Notebook: candidate mutations in an antibody Fv against a response regulator from Oligoflexus

Target, a response regulator from Oligoflexus (possibly one domain of it): MLDHSAPREVRILLVEDNDVNSRLAARMLTRLGYTVDTVNNGREAIRALQQQAYPIVLMDLHMPEMDGLAATRWILDHPAELIVVPTIIALTANTLPEDRKRCEESGMADFIAKPIGFESLSTVLEKWSRRVN
Starting binder, an antibody Fv with heavy chain (HC) and light chain (LC): VH: EVQLQESGPSLVKPSQTLSLTCSVTGDSITSYAWSWIRKFPGNKLEYMGYISISGRTKYHPSLKSRISITRDTSKNQYYLQLNSVTTEDTATYYCARQSFDYWGQGTSVTVSS VL: DIVLTQSPATLSVTPGDSVSLSCRASQSVVPNIHWYQQKSHESPRLLIKYASILESGIPSRFSGSGSGTDFTLSINSVETEDFGMYFCQQLRRKNFTFGGGTKLEIK

Predicted starting complex, target first:
């Protein structure tokens, strides 16, 4: 068993409009030792980033309103409005090369394929959660 | 087309206050945060501070006691005030939109007796 | 405070050469590095945002790469209009620190 019992210092914002997916992902994150807050749309994500530091944002791309790409573009274009400019990681059902390119062009640092698995979540977050103040 | 233009004195005496204006056209100053940046002789850039969408400010720690950034939304302008200047404040001053995609042309300010 | 160290301080090249400019951060940063060009008597011009995204209107001979603490601006086949100063900037922390710059000059 890997030693992940200690809490991590990195606070994660999870942006997911589906309650079941949100609860499942939040439980996985908590089991990995992260502190996580959840919101269910891009507008609420922006509000949260203005009120608290979130070094990492997990952004669902498949939201019907202000979608994840639009929210990402706003966040990265308004660094002064945020406590910390986050690393944004896409949550996407589509992993084709074209979809990866769309994520990169919007400023997302990485992606996690849906449905979210414990191991893929762990691997990607270990990469990005290393000490960053 | 978003355009920014700095205006103000080119010469200021030591111990006085430097006051600069940034006039913005093509965008509302309440839609973004707006910054002041300066370039010293020798090509060093220093971020001075900003005024946010809500009108809150944040300043570089070395300037915190001397700097003020304000705005007038009816004129679509924002301002830099730098108190108690010395020759070390001689620089080219730029205004910029916070995404740093639009900059003014810069205004050269010399602090000299 | 995040310190950005650019190297080399000066790079002398002939038009047509390909070059790479380095920016190193004192802390691990996410891809929140912008690159700027500044020619004599002009304002800074945004070239690359978020380490690798080319700004609209910038020639495709410019590219950016890197992650963590090490970032690179590359110019493929330098043109005479490319000579000038190049700066990196971090946008992770709100003091938005600039690097000291690299001067690209004609050999």
């Amino acid at each position: 068993m890997l030693d992940h019992s200690a809490p991590r210092e990195v606070r994660i914002l999870l942006v997911e409009d589906n309650d079941v997916n949100s609860r499942l992902a939040a439980r996985m994150l908590t089991r990995l030792g992260y502190t996580v807050d959840t919101v269910n749309n891009g507008r609420e994500a922006i509000r949260a980033l203005q009120q608290q530091a979130y070094p990492i944002v997990l952004m669902d791309l498949h939201m019907p309103e202000m979608d994840g790409l639009a929210a990402t573009r706003w966040i990265l274009d308004h660094p002064a409005e945020l406590i910390v400019v986050p690393t944004i990681i896409a949550l996407t059902a589509n992993t084709l090369p074209e979809d990866r390119k769309r994520c990169e062009e919007s400023g997302m640092a990485d992606f996690i394929a849906k449905p979210i698995g414990f191991e893929s979540l762990s691997t990607v977050l270990e990469k990005w959660s290393r000490r960053v103040n | 087309e978003v355009q920014l233009q700095e205006s103000g004195p080119s010469l200021v005496k030591p111990s006085q206050t430097l006051s600069l204006t940034c006039s913005v056209t093509g965008d509302s100053i309440t839609s973004y945060a707006w910054s002041w940046i300066r370039k010293f002789p020798g090509n060093k850039l220093e971020y001075m501070g900003y005024i946010s969408i809500s009108g809150r400010t944040k300043y570089h720690p070395s300037l915190k006691s001397r700097i003020s950034i304000t705005r007038d939304t009816s004129k679509n302008q924002y301002y830099l005030q730098l108190n108690s200047v010395t020759t070390e404040d001689t620089a080219t001053y730029y205004c910029a939109r916070q995404s740093f995609d639009y900059w003014g042309q810069g205004t050269s300010v010399t602090v000299s007796s | 405070d995040i310190v950005l160290t650019q190297s080399p301080a000066t790079l002398s090249v002939t038009p047509g050469d390909s070059v790479s400019l380095s920016c190193r951060a004192s802390q691990s940063v996410v891809p929140n590095i912008h690159w700027y060009q500044q020619k004599s008597h002009e304002s800074p011009r945004l070239l690359i945002k978020y380490a690798s995204i080319l700004e609209s209107g910038i020639p495709s001979r410019f590219s950016g790469s890197g992650s963590g603490t090490d970032f690179t601006l590359s110019i493929n086949s330098v043109e005479t209009e490319d000579f000038g100063m190049y700066f990196c900037q971090q946008l992770r922390r709100k003091n938005f620190t600039f690097g000291g710059g690299t001067k690209l000059e004609i050999k």

Response regulators are bacterial signalling proteins, typically switched by phosphorylation. Residues here are numbered sequentially along each chain as shown, not by an antibody numbering scheme. The structures and the outcomes are all computed; nobody has measured affinity for these designs, so every statement about binding is a prediction.

In the modelled starting complex, the binder sits over the target's Leu76 to Val85, a stretch of helix and loop rich in nonpolar side chains, with Thr87 and Ala109 nearby. The HC covers His78, Ala80 and Glu81 with Tyr32, Tyr50 and Ile53, while Gln98 and Ser99 reach Pro79, Ala80 and Asp77. The LC brings Tyr50 to Leu76 and Asp77, Leu91 and Phe96 to Pro79, Arg92 to Val84, Val85 and Thr87, and Lys94 to Ala80 and Leu82. Much of the polar bonding goes to the target's backbone.

The first candidate carries valine in place of Phe96 in CDR-L3 of the LC. The mutation is predicted to be strongly deleterious, and the starting design remains the running best. Phe96 packs against the target's Pro79 and Ala80. With valine the model no longer settles on a trustworthy pose, so there are no new contacts to read. A likely reason is size: valine is smaller, lacks the aromatic ring, and can cover less of this nonpolar patch.

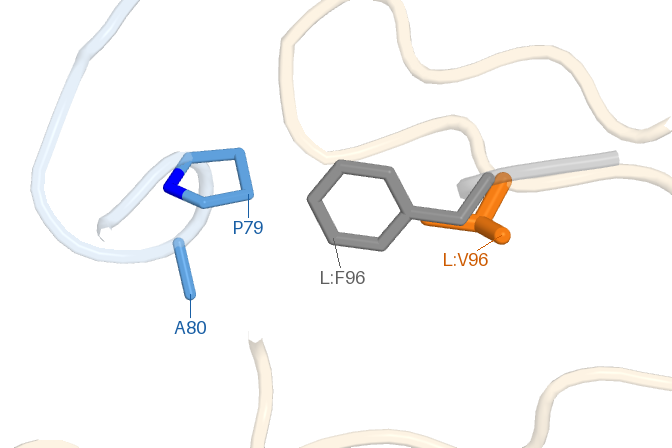
Valine in place of LC Phe96, laid onto the earlier design's pose, near target Pro79 and Ala80; the old side chain is gray, the new one orange and the target blue. Dashes in these pictures mark polar contacts in a single prediction; only those that persist from model to model count as bonds in the text.

The next candidate pairs two mutations: tyrosine in place of Ile53 in CDR-H2 of the HC, and serine in place of Arg93 in CDR-L3 of the LC. Together they are predicted to bind far more weakly, and the starting design is kept. Ile53 packs on the target's Glu81 and bonds to it through its own backbone; Arg93 only grazes Val84 and Asn133. The variant's pose is not reliable at either position. The larger tyrosine may fit poorly, but the pair cannot be separated here, so neither mutation can be blamed alone.

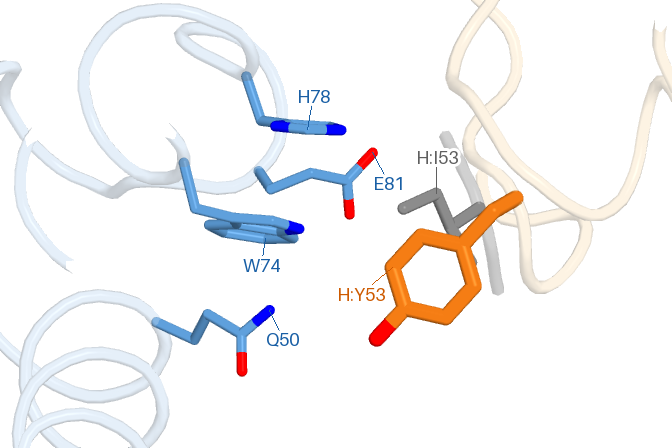
Tyrosine in place of HC Ile53, laid onto the earlier design's pose, with target Gln50, Trp74, His78 and Glu81.

Leucine in place of Tyr50, in CDR-L2 of the LC, comes next. This candidate is predicted to be deleterious, by a plain margin, and the starting design still stands. Tyr50 packs on the target's Leu76, and its side chain hydrogen-bonds to the backbone of Leu76 and Asp77 and to the Asp77 side chain. The leucine variant yields no dependable pose. Leucine can still offer a nonpolar surface but cannot hydrogen-bond through its side chain, which probably leaves these polar groups unsatisfied.

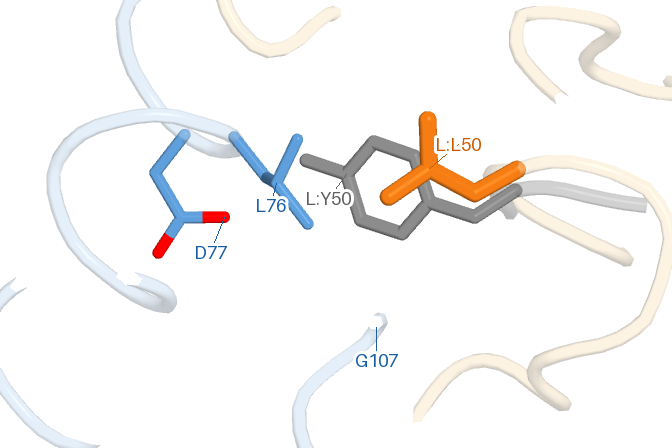
Leucine in place of LC Tyr50, laid onto the earlier design's pose, with target Leu76, Asp77 and Gly107.

Another candidate puts valine in place of Arg93 in the LC. It is predicted to be beneficial and becomes the running best. Arg93 has only slight contact with the target's Val84 and Asn133, and Val93 makes no lasting contact either. The one gain is next door, where LC Arg92 now also packs on Val132. The new residue's own contacts therefore don't explain the improvement; perhaps it helps that a charged, flexible side chain doing little work is gone.

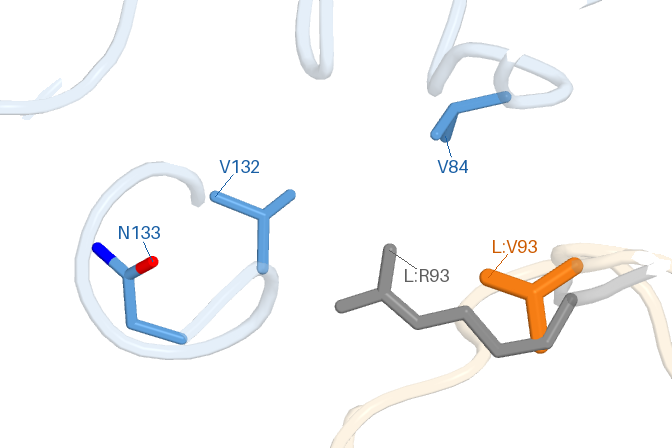
Valine in place of LC Arg93, with target Val84, Val132 and Asn133.

Two LC mutations follow together: leucine in place of Val30 in CDR-L1, and tyrosine in place of Arg92 in CDR-L3. The pair is predicted to bind more tightly, and it is carried forward. Val30 packs on the target's Trp128 and bonds to Thr87 through its backbone; Leu30 packs on Val132 instead. Arg92 has a wide set of hydrogen bonds, to Thr87 and to the backbone of Pro55 and Val85, whereas Tyr92 is left mainly packing on Val84. Elsewhere, the backbone of HC Ser31 gains a bond to His78, and LC Tyr50 packs on Val85. Bonds are lost, yet the prediction improves, possibly because larger nonpolar and aromatic surfaces suit this area. The credit belongs to the pair.

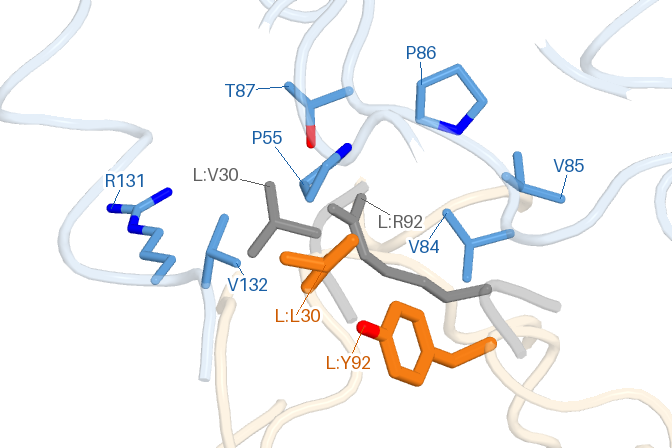
Tyrosine in place of LC Arg92 and leucine in place of LC Val30, with target Pro55, Val84, Val85, Pro86, Thr87, Arg131 and Val132.

Now arginine takes the place of Asn32 in CDR-L1 of the LC. The mutation is predicted to be strongly deleterious, so the running best is unchanged. Asn32 hydrogen-bonds through its side chain to the backbone of the target's Val85. Arg32 keeps that bond, adds one to the backbone of Pro86 and packs on Val85, but LC Ser28 and Ser67 both lose their contacts with Arg131. The local contacts look richer, so they don't account for the verdict; the cost of fitting a longer, charged side chain is one possibility.

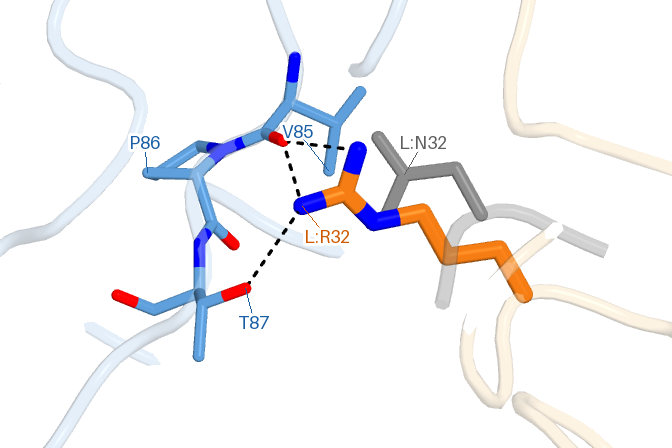
Arginine in place of LC Asn32, with target Val85, Pro86 and Thr87.

Methionine in place of Lys94, in CDR-L3 of the LC, is also predicted to bind far more weakly, and it is set aside. The lysine side chain hydrogen-bonds to the backbone of the target's Ala80 and Leu82 and packs on Ile83. Met94 holds no lasting contact. HC Tyr50 picks up a bond to the Ala80 backbone, while HC Ser31 loses its bond to His78. Methionine is similarly long but cannot replace the lysine's hydrogen bonds, which is the likeliest reason for the drop.

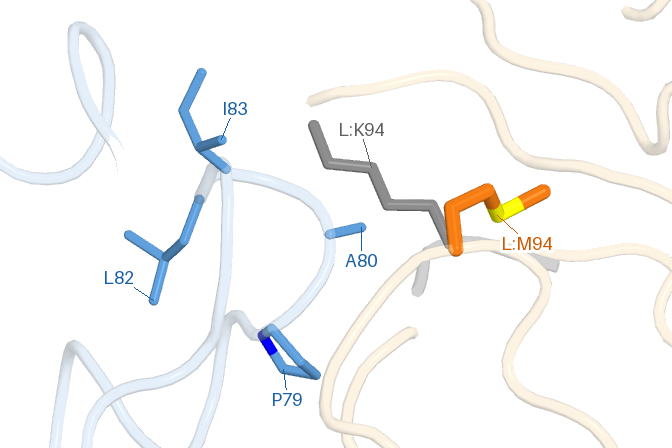
Methionine in place of LC Lys94, with target Pro79, Ala80, Leu82 and Ile83.

The following candidate has aspartate in place of Gln98 in CDR-H3 of the HC. It is predicted to be beneficial and becomes the running best. Gln98 packs on the target's Pro79 and Ala80. Asp98 keeps both contacts, adds packing on His78, and its side chain hydrogen-bonds to the backbone of Ala80. It also lies close to Glu81, which has the same negative charge and should count against it. The new hydrogen bond plausibly outweighs that repulsion.

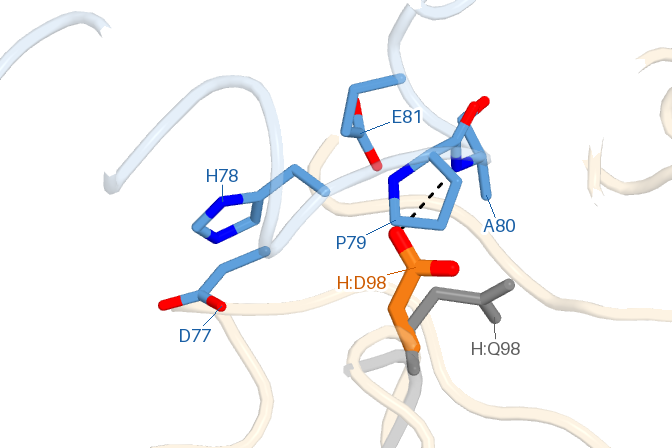
Aspartate in place of HC Gln98, with target Asp77, His78, Pro79, Ala80 and Glu81.

Alanine in place of Tyr50, in CDR-H2 of the HC, is predicted to be about neutral, and the running best is kept. Tyr50 packs on the target's Ala80; Ala50 hardly reaches it. The whole pose shifts, however: HC Lys58 now hydrogen-bonds to the backbone of Ala80 and Leu82, while LC Lys94 loses its bond to Ala80. LC Leu30 moves from Val132 to Trp128, and LC Ser67 leaves Arg131. The new lysine bonds may make up for the lost aromatic ring.

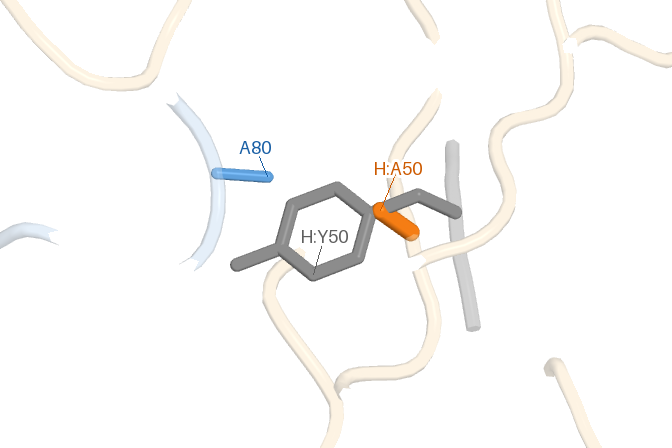
Alanine in place of HC Tyr50, with target Ala80.

With glutamate in place of Leu91, in CDR-L3 of the LC, the candidate is predicted to be strongly deleterious and goes no further. Leu91 packs on the target's Pro79. No believable pose comes back for the glutamate variant, so its contacts are unknown. Placing a negative charge against a nonpolar proline surface, with no partner evident, is the probable problem.

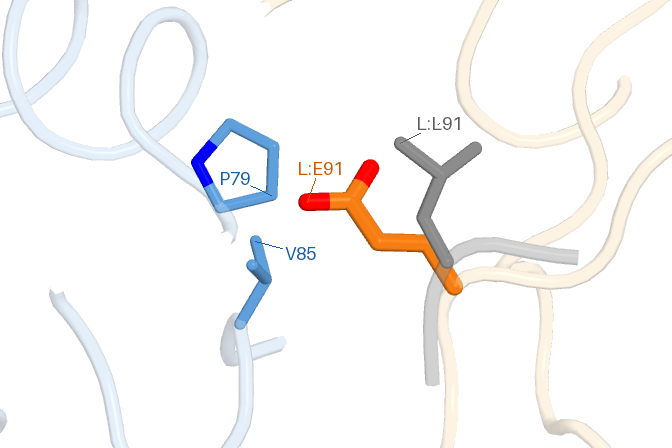
Glutamate in place of LC Leu91, laid onto the earlier design's pose, with target Pro79 and Val85.

Valine in place of HC Ile53 revisits CDR-H2, this time as a single mutation. It is predicted to make no real difference, and the running best stays. Both residues pack on the target's Glu81 and bond to it through their own backbone. Since valine is only slightly smaller and equally nonpolar, an even result is unsurprising.

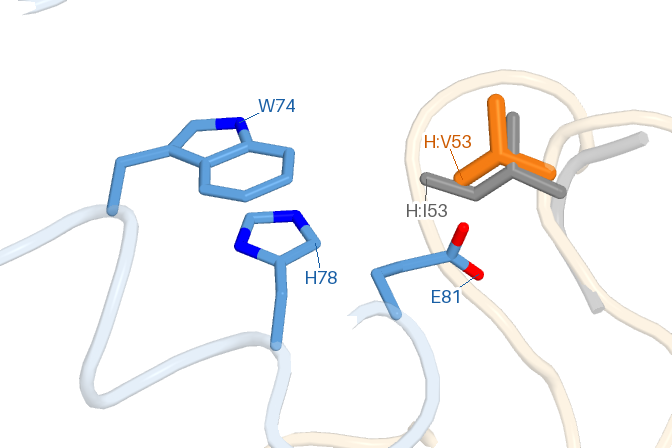
Valine in place of HC Ile53, with target Trp74, His78 and Glu81.

LC Leu91 is tested again, now with threonine in its place. The prediction is close to neutral, and the mutation is not adopted. Thr91 makes only marginal contact with the target's Pro79. LC Asn32 gains packing on Val85, while LC Leu30 and Ser67 lose theirs on Val132 and Arg131. Threonine is uncharged and modest in size, which may be why this position accepts it despite the thinner packing.

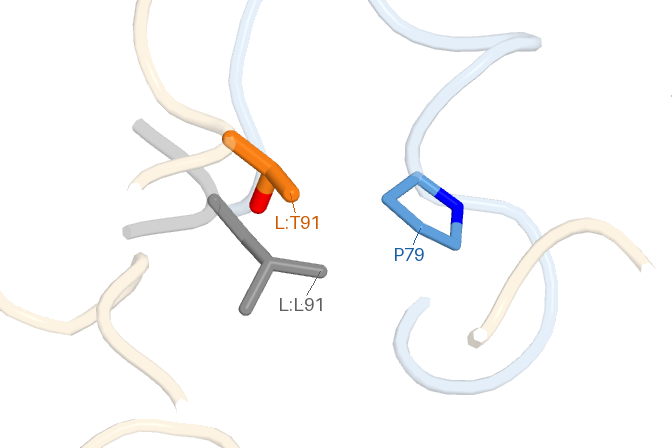
Threonine in place of LC Leu91, with target Pro79.

Phenylalanine in place of Tyr32, in CDR-H1 of the HC, is likewise predicted to be neutral, leaving the running best as it was. Tyrosine and phenylalanine both pack on the target's His78. The tyrosine hydroxyl has no target contact of its own here, so removing it probably costs little while the aromatic ring remains.

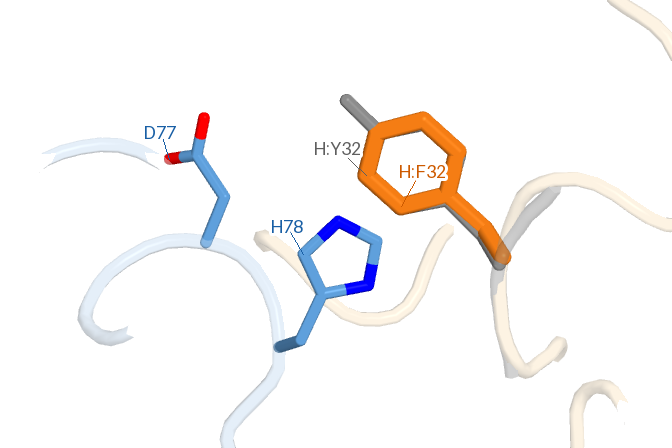
Phenylalanine in place of HC Tyr32, with target Asp77 and His78.

Isoleucine then replaces Pro31 in CDR-L1 of the LC. This candidate is predicted to bind more tightly and becomes the running best. In the preceding design Pro31 only skims the target's Thr87; Ile31 packs on Trp128. Around it, LC Leu30 adds packing on Pro55 and Arg131, and LC Asn32 packs on Val85, although LC Ser67 no longer packs on Arg131. A larger nonpolar side chain beside an aromatic tryptophan is a reasonable explanation.

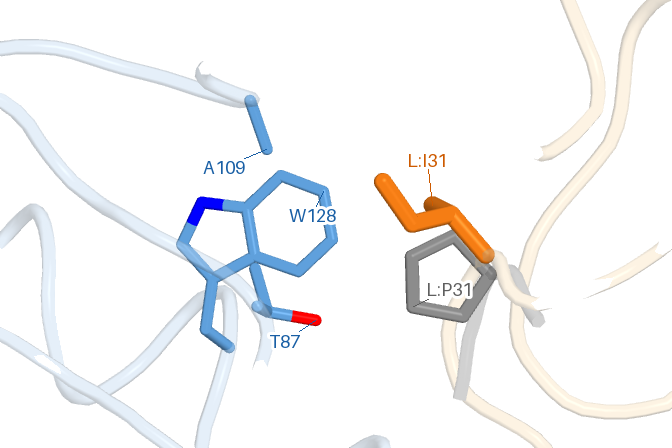
Isoleucine in place of LC Pro31, with target Thr87, Ala109 and Trp128.

That last candidate is the overall best, and it is predicted to bind far more tightly than the starting design. It carries aspartate at HC 98 and, in the LC, leucine at 30, isoleucine at 31, tyrosine at 92 and valine at 93.
Final design: VH: EVQLQESGPSLVKPSQTLSLTCSVTGDSITSYAWSWIRKFPGNKLEYMGYISISGRTKYHPSLKSRISITRDTSKNQYYLQLNSVTTEDTATYYCARDSFDYWGQGTSVTVSS VL: DIVLTQSPATLSVTPGDSVSLSCRASQSVLINIHWYQQKSHESPRLLIKYASILESGIPSRFSGSGSGTDFTLSINSVETEDFGMYFCQQLYVKNFTFGGGTKLEIK

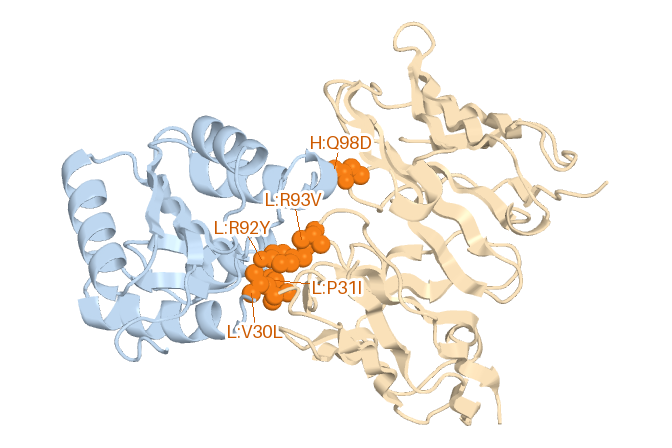
The whole final complex, target pale blue and binder pale orange, with the side chains that differ from the start as orange spheres.

What the predictions favor for this target is a mostly nonpolar, partly aromatic surface with a few well-placed polar groups that bond to the backbone. Around Pro79 and Ala80, LC Phe96 should stay large and aromatic, as valine is predicted to fail there. LC Leu91 can become threonine at little cost, but a negative charge is to be avoided. LC Lys94 needs its hydrogen bonds to Ala80 and Leu82, and LC Tyr50 needs both its ring and its polar reach toward Leu76 and Asp77. At HC 98, a short acidic side chain that can bond to the Ala80 backbone is favored, even with Glu81 close by.

Toward Val84, Trp128 and Val132, the predictions favor isoleucine at LC 31 and valine at LC 93. Leucine at LC 30 and tyrosine at LC 92 look good as a pair, with their separate shares unknown. LC Asn32 is best left compact and uncharged, given the result with arginine. On the HC side there is more freedom: Tyr32 tolerates phenylalanine, Ile53 tolerates valine, and Tyr50 tolerates even alanine, though with a shifted pose. Tyrosine at HC 53 remains doubtful, since it was tried only alongside another mutation.